The target was the cell wall assembly regulator SMI1 from Pseudonocardiaceae, possibly a single domain of it: MTAQVSASWDRIEEWCRDNGIQHVLRPPAAPAGIAAAEAEVGHRFPADLVESLRCHDGTSTRPMNFLVPTRWTLLPLARVVEDWRRRTAQLAERQAAEVDDMGDEDDEDWSDVEEGEEDAFWGWHPAWLPIALDDTGCSLVVELREGDRLGAVGQLDPQSNPRFDGVNTYPSVAALLAYTADALHGSGTATATAENDGVHWR

The starting binder was a nanobody: EVQLVESGGGLVQPGGSLRLSCAASGGTDGYTRMGWFRQAPGKEREFVAAIYMVTGIAAYADSVKGRFTISADNSKNTAYLQMNSLKPEDTAVYYCAKKDLGRPVDWGQGTLVTVSS

The site included a helical stretch of the target from Thr88 to Val99, nearby Trp110, and the loop around Trp122. Residues are numbered sequentially along each chain, not by an antibody scheme. All structures and binding outcomes were computed, with nothing measured in a lab. Each round began from the running best, and only improvements were carried forward.

## Round 1: Position 55

The first change was threonine 55 to phenylalanine, in CDR2. The threonine touched the target's Leu91 and Ala92 and hydrogen-bonded to Gln95. This yielded a predicted binder equivalent to the starting design. The ring reached target Thr88 but gave up the hydrogen bond, perhaps an even trade.

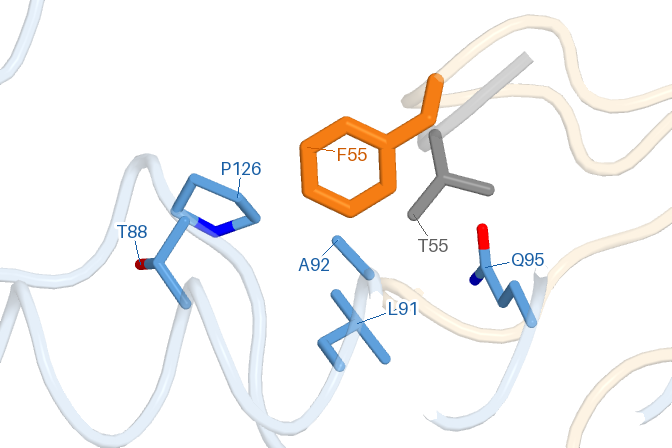
Threonine 55 to phenylalanine, with the old side chain gray, the new one orange, and target Thr88, Leu91, Ala92, Gln95 and Pro126 blue. Dashes in these pictures mark polar contacts in a single prediction; the description keeps to bonds found in a majority of the models.

## Round 2: Position 28

Threonine 28 to aspartate altered a CDR1 residue whose backbone hydrogen-bonded to target Arg145. Here the change kept predicted binding steady. Aspartate only grazed Arg145, suggesting that the bond mattered little.

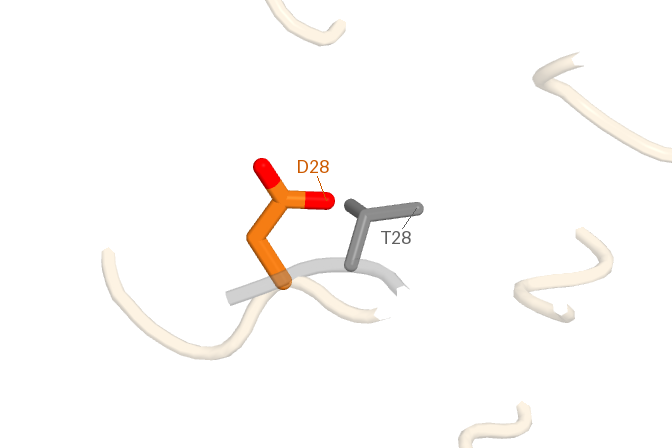
Threonine 28 to aspartate, with no target residue near enough to draw.

## Round 3: Position 105

Valine 105 to isoleucine enlarged a CDR3 side chain resting on target Trp110. The variant's affinity was estimated to be close to that of the running best. Isoleucine met the same tryptophan, and its extra carbon apparently added little.

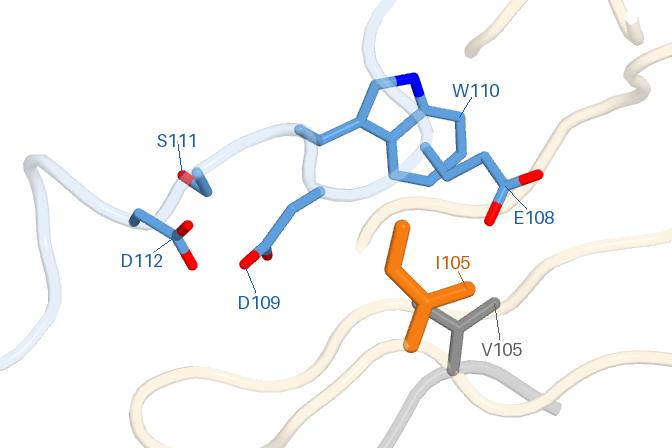
Valine 105 to isoleucine, beside target Glu108 through Asp112, including Trp110.

## Round 4: Position 50

Alanine 50 to methionine changed another neighbor of target Trp110, this time in CDR2. It yielded a binder predicted to be tighter, which became the running best. Met50 kept that contact, while binder Arg33 lost touch with target Met102. The longer, flexible side chain probably filled the space beside the tryptophan more fully.

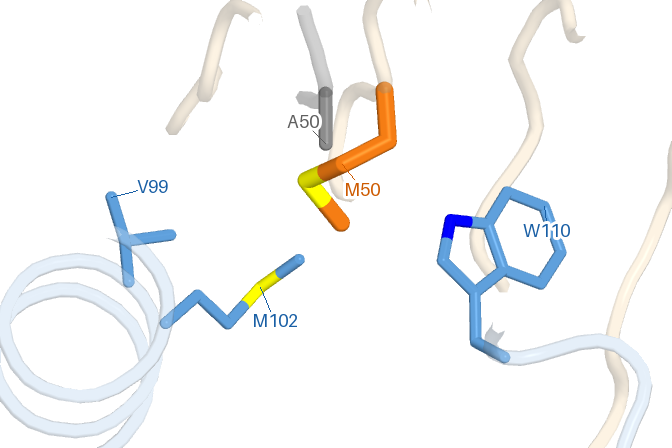
Alanine 50 to methionine, with target Val99, Met102 and Trp110.

## Round 5: Positions 28 and 33

Threonine 28 to glutamine came with arginine 33 to methionine. These CDR1 residues contacted target Arg145 and Trp110, respectively. Here the pair left modelled binding level. Gln28 retained the backbone bond and Met33 touched target Trp110 and Val113, but binder Tyr31 lost its hydrogen bond to target Arg94. Methionine may have stood in for arginine's long hydrocarbon stem.

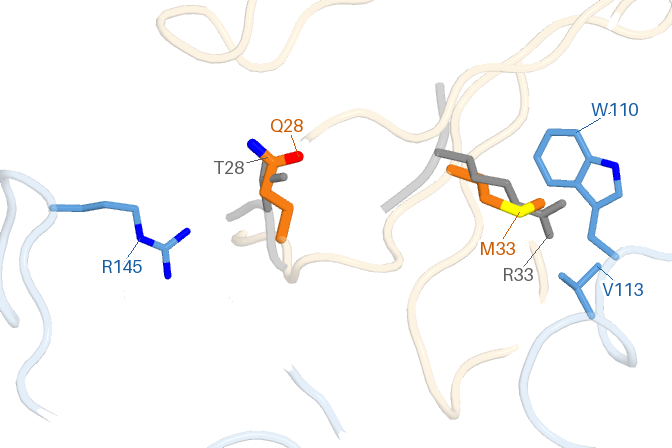
Threonine 28 to glutamine and arginine 33 to methionine, with target Trp110, Val113 and Arg145.

## Round 6: Positions 34 and 50

Methionine 34 to leucine was paired with methionine 50 to proline. Met34, in CDR1, only brushed target Trp110, while Met50 lay against it. The variant's affinity was estimated to be lower than that of the running best. Both replacements kept similar contacts. Proline may have filled less space or strained the backbone, though neither change was tested alone.

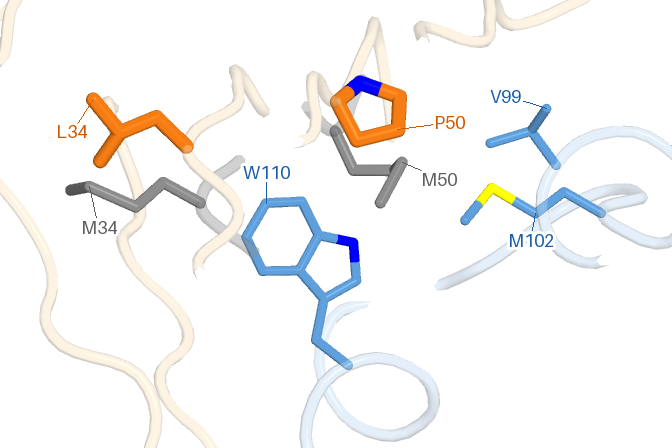
Methionine 34 to leucine and methionine 50 to proline, with target Val99, Met102 and Trp110.

## Round 7: Positions 33 and 57

This round combined arginine 33 to tryptophan with isoleucine 57 to tyrosine. Arg33 leaned on target Trp110, and Ile57, in CDR2, on Gln95, Ala96 and Val99 of the target helix. The pair yielded a far looser predicted binder. It could not be placed reliably on the target, so its contacts are unknown. Either bulky ring might have crowded the interface.

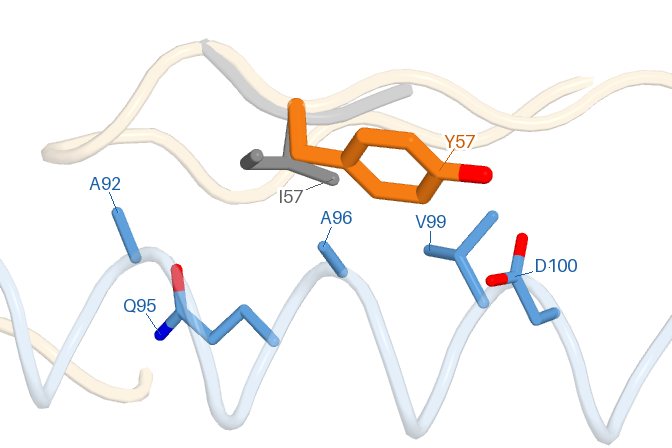
Isoleucine 57 to tyrosine, laid onto the earlier design's pose, with target Ala92, Gln95, Ala96, Val99 and Asp100.

## Round 8: Positions 31 and 55

Tyrosine 31 to asparagine accompanied threonine 55 to isoleucine. Tyr31, in CDR1, touched the target's Leu91, Gln95 and Gly123 and hydrogen-bonded to Arg94. Thr55 still met target Leu91, Ala92 and Gln95. Here the changes raised predicted binding, and both were kept.

Asn31 hydrogen-bonded to target Gln95 and the backbone of Trp122, which binder Leu101 now touched too. Ile55 stayed against target Leu91 and Ala92. Plausibly, asparagine took over the bond to Gln95 while isoleucine suited the nonpolar patch, but their contributions cannot be separated.

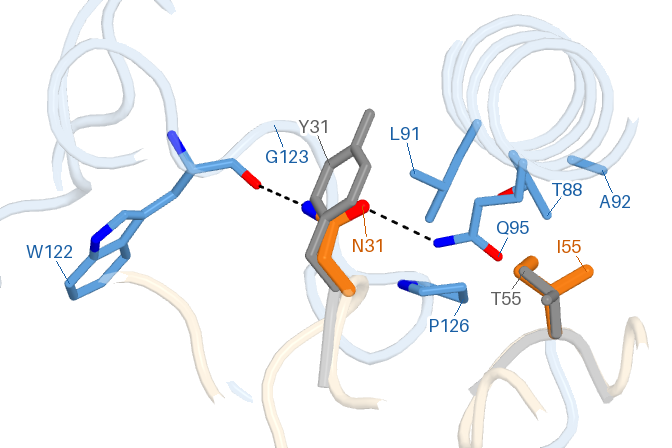
Tyrosine 31 to asparagine and threonine 55 to isoleucine, with target residues including Leu91, Ala92, Gln95 and Trp122.

## Round 9: Position 28

Threonine 28 to serine trimmed the residue bonded to target Arg145. The variant's estimated affinity was near that of the running best. The bond survived, and binder Phe37 gained contact with target Asp107. A backbone interaction presumably had little use for threonine's methyl group.

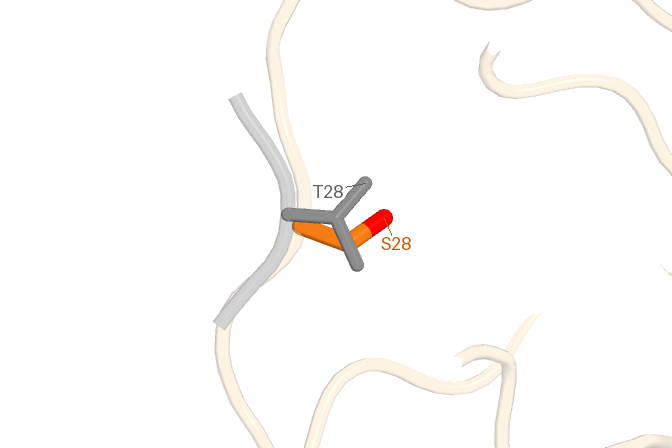
Threonine 28 to serine, with no target residue within drawing range.

## Round 10: Position 52

Tyrosine 52 to histidine replaced a CDR2 ring that lay across target Gln95 and Val99 and hydrogen-bonded to Glu98. The change yielded a binder predicted to be far looser. The nanobody adopted a different pose, with His52 against target Ala92. The shorter ring probably could not both cover the helix and reach the glutamate.

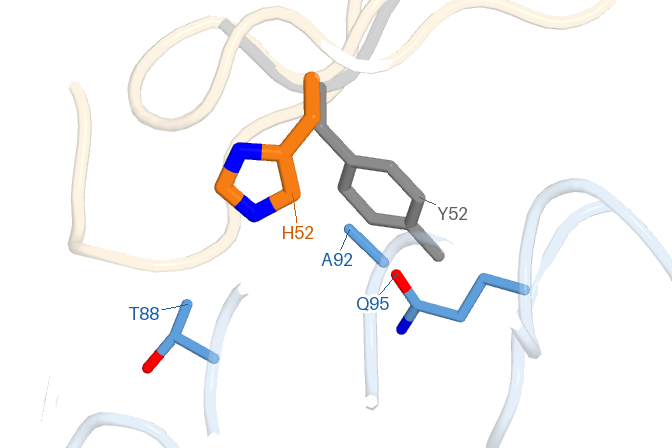
Tyrosine 52 to histidine, with the old binder laid onto the new pose beside target Thr88, Ala92 and Gln95.

## Round 11: Positions 55 and 100

Isoleucine 55 to phenylalanine came with aspartate 100 to serine. Ile55 touched target Leu91 and Ala92, while the binder's Asp100, in CDR3, had no lasting target contact. Here the pair raised computed binding and entered the running best.

Phe55 additionally reached target Thr88 and Pro126, bridging helix and loop, while Ser100 remained unengaged. Binder Asp29 gained packing and a hydrogen bond with target Asn161, and Gly30 bonded backbone to backbone with target Trp124. Asn31 lost its bond to target Gln95, and Leu101 left target Trp122. The ring's wider reach is a tempting explanation, but phenylalanine made no clear difference in round 1, so Ser100 or the changes kept since then may have mattered.

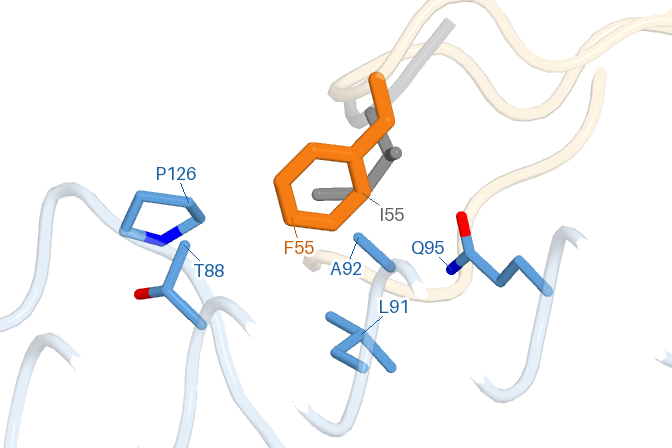
Isoleucine 55 to phenylalanine, among target Thr88, Leu91, Ala92, Gln95 and Pro126.

## Round 12: Positions 28 and 33

Threonine 28 to methionine and arginine 33 to proline revisited the contacts with target Arg145 and Trp110. The variant's affinity was estimated to fall below that of the running best. Both contacts persisted, but binder Asp29 traded target Asn161 for a salt bridge with Arg149, and Gly30 lost its bond to target Gln95. New packing against target Met102 and Phe121 apparently did not compensate. Proline may have distorted CDR1, although its effect was not isolated.

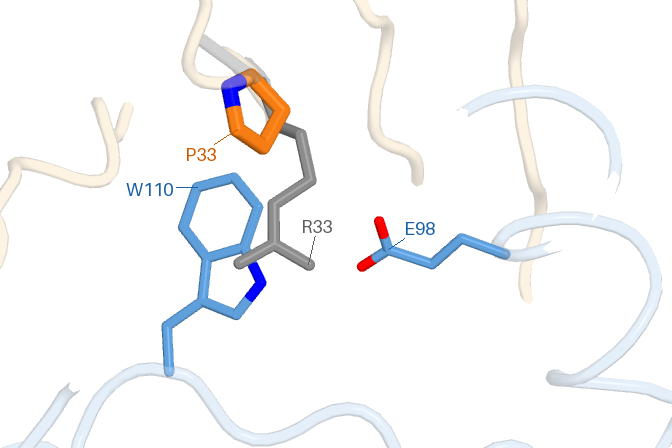
Arginine 33 to proline, with target Glu98 and Trp110.

## Round 13: Position 35

Glycine 35 to leucine added a side chain where CDR1 only skimmed target Trp110. Here the change sharply lowered predicted binding. No dependable pose emerged, possibly because leucine took up room that the tryptophan needed.

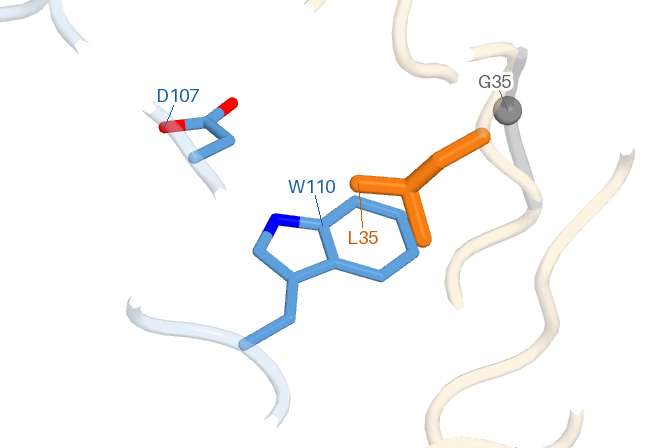
Glycine 35 to leucine, laid onto the earlier design's pose, with target Asp107 and Trp110.

## Round 14: Position 35 again

Glycine 35 to tyrosine put a ring at that same glancing contact with target Trp110. Affinity was estimated to be far lower than that of the running best. Tyr35 touched target Val99 and Trp110, but in a different pose. Together with the leucine result, this suggested that the original arrangement had no space for bulk here.

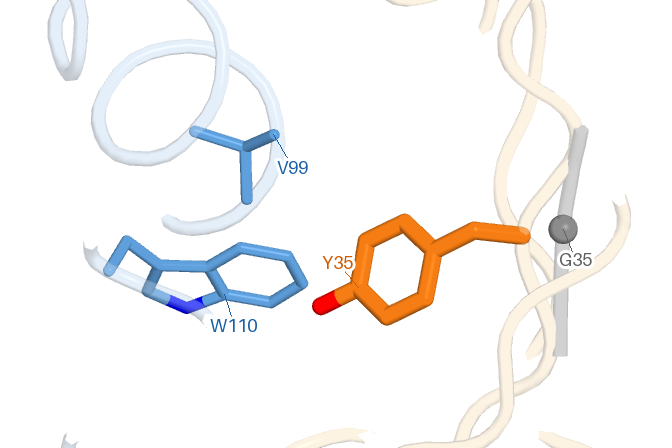
Glycine 35 to tyrosine, with the old binder laid onto the new pose beside target Val99 and Trp110.

## Round 15: Position 33

Arginine 33 to asparagine shortened a side chain lying against target Trp110. It yielded a looser predicted binder. Asn33 still touched the tryptophan, but CDR1's contacts rearranged: Asp29 left target Asn161 and took over Thr28's bond to target Arg145, while Asn31 engaged target Leu91 and Gln95. Since methionine had been tolerated, a long, flexible side chain may fit best here.

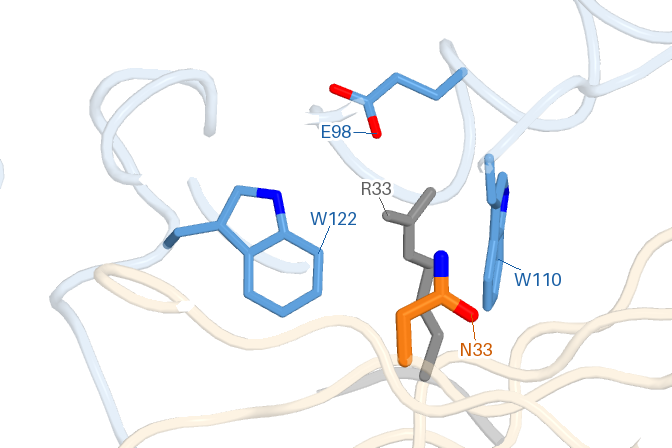
Arginine 33 to asparagine, with target Glu98, Trp110 and Trp122.

## Round 16: Position 102

Glycine 102 to alanine altered a CDR3 residue whose backbone hydrogen-bonded to target Glu118. Here modelled binding held steady. Ala102 lost that bond and merely brushed target Asp119. Meanwhile, target Glu98 gained a salt bridge with binder Arg33 and packing from Tyr52, perhaps offsetting the loss.

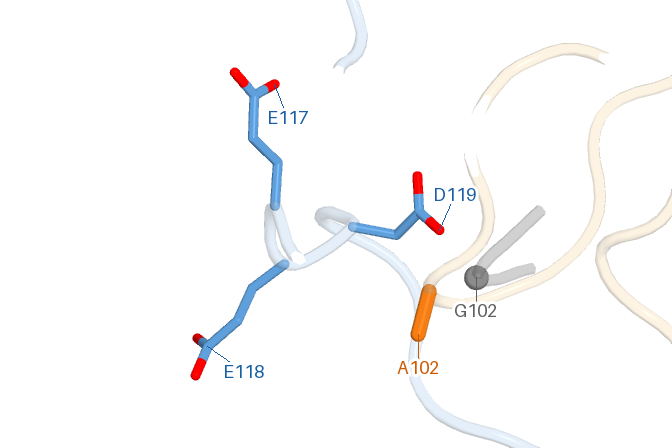
Glycine 102 to alanine, with target Glu117, Glu118 and Asp119.

## Round 17: Positions 50 and 55

Methionine 50 to alanine and phenylalanine 55 to threonine restored two starting residues. Met50 had rested on target Trp110, and Phe55 on target Thr88, Leu91, Ala92 and Pro126. The variant's affinity was estimated to be far below that of the running best.

Ala50 still touched Trp110, and Thr55 regained its bond to target Gln95 but no longer reached Thr88 or Pro126. The pose shifted, and CDR1 lost its bonds to target Asn161 and Trp124. One or both larger side chains probably helped seat the whole nanobody.

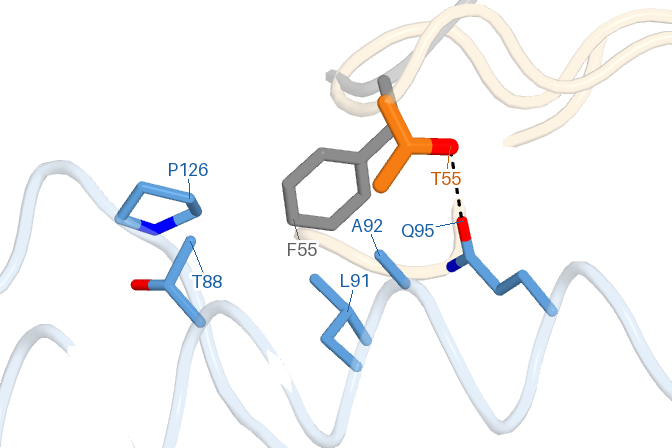
Phenylalanine 55 to threonine, with target Thr88, Leu91, Ala92, Gln95 and Pro126.

## What the predictions favor

The overall best design came from round 11: EVQLVESGGGLVQPGGSLRLSCAASGGTDGNTRMGWFRQAPGKEREFVAMIYMVFGIAAYADSVKGRFTISADNSKNTAYLQMNSLKPEDTAVYYCAKKSLGRPVDWGQGTLVTVSS

It carried tyrosine 31 to asparagine, alanine 50 to methionine, threonine 55 to phenylalanine and aspartate 100 to serine, and was predicted to bind far better than the start.

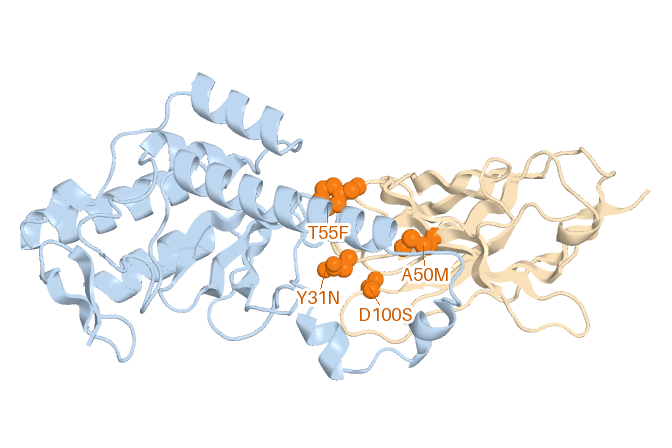
The final complex, with the target pale blue, the binder pale orange, and side chains that differ from the start as orange spheres.

The predictions favor a largely nonpolar cradle for target Trp110, formed by binder Phe37, Met50, Ala97 and Val105 together with the long side chains of Arg33 and Lys99. Methionine is preferred at 50, and glycine at 35 appears to leave necessary room.

Along the target helix, they favor binder Tyr52 for its packing and its hydrogen bond to target Glu98, with Ile57 alongside and a hydrophobic residue at 55. Phenylalanine fared best there in the company of Asn31, Met50 and Ser100. CDR1 supplies polar contacts, including those from Asn31 to target Arg94 and the Trp122 backbone.

Binder positions 28, 102 and 105 tolerated modest changes without gain. The predictions argue against bulk at 35, histidine at 52 and asparagine at 33. Less certainly, because these came in paired changes, they also argue against proline at 33 or 50 and large aromatic rings at 33 and 57 together.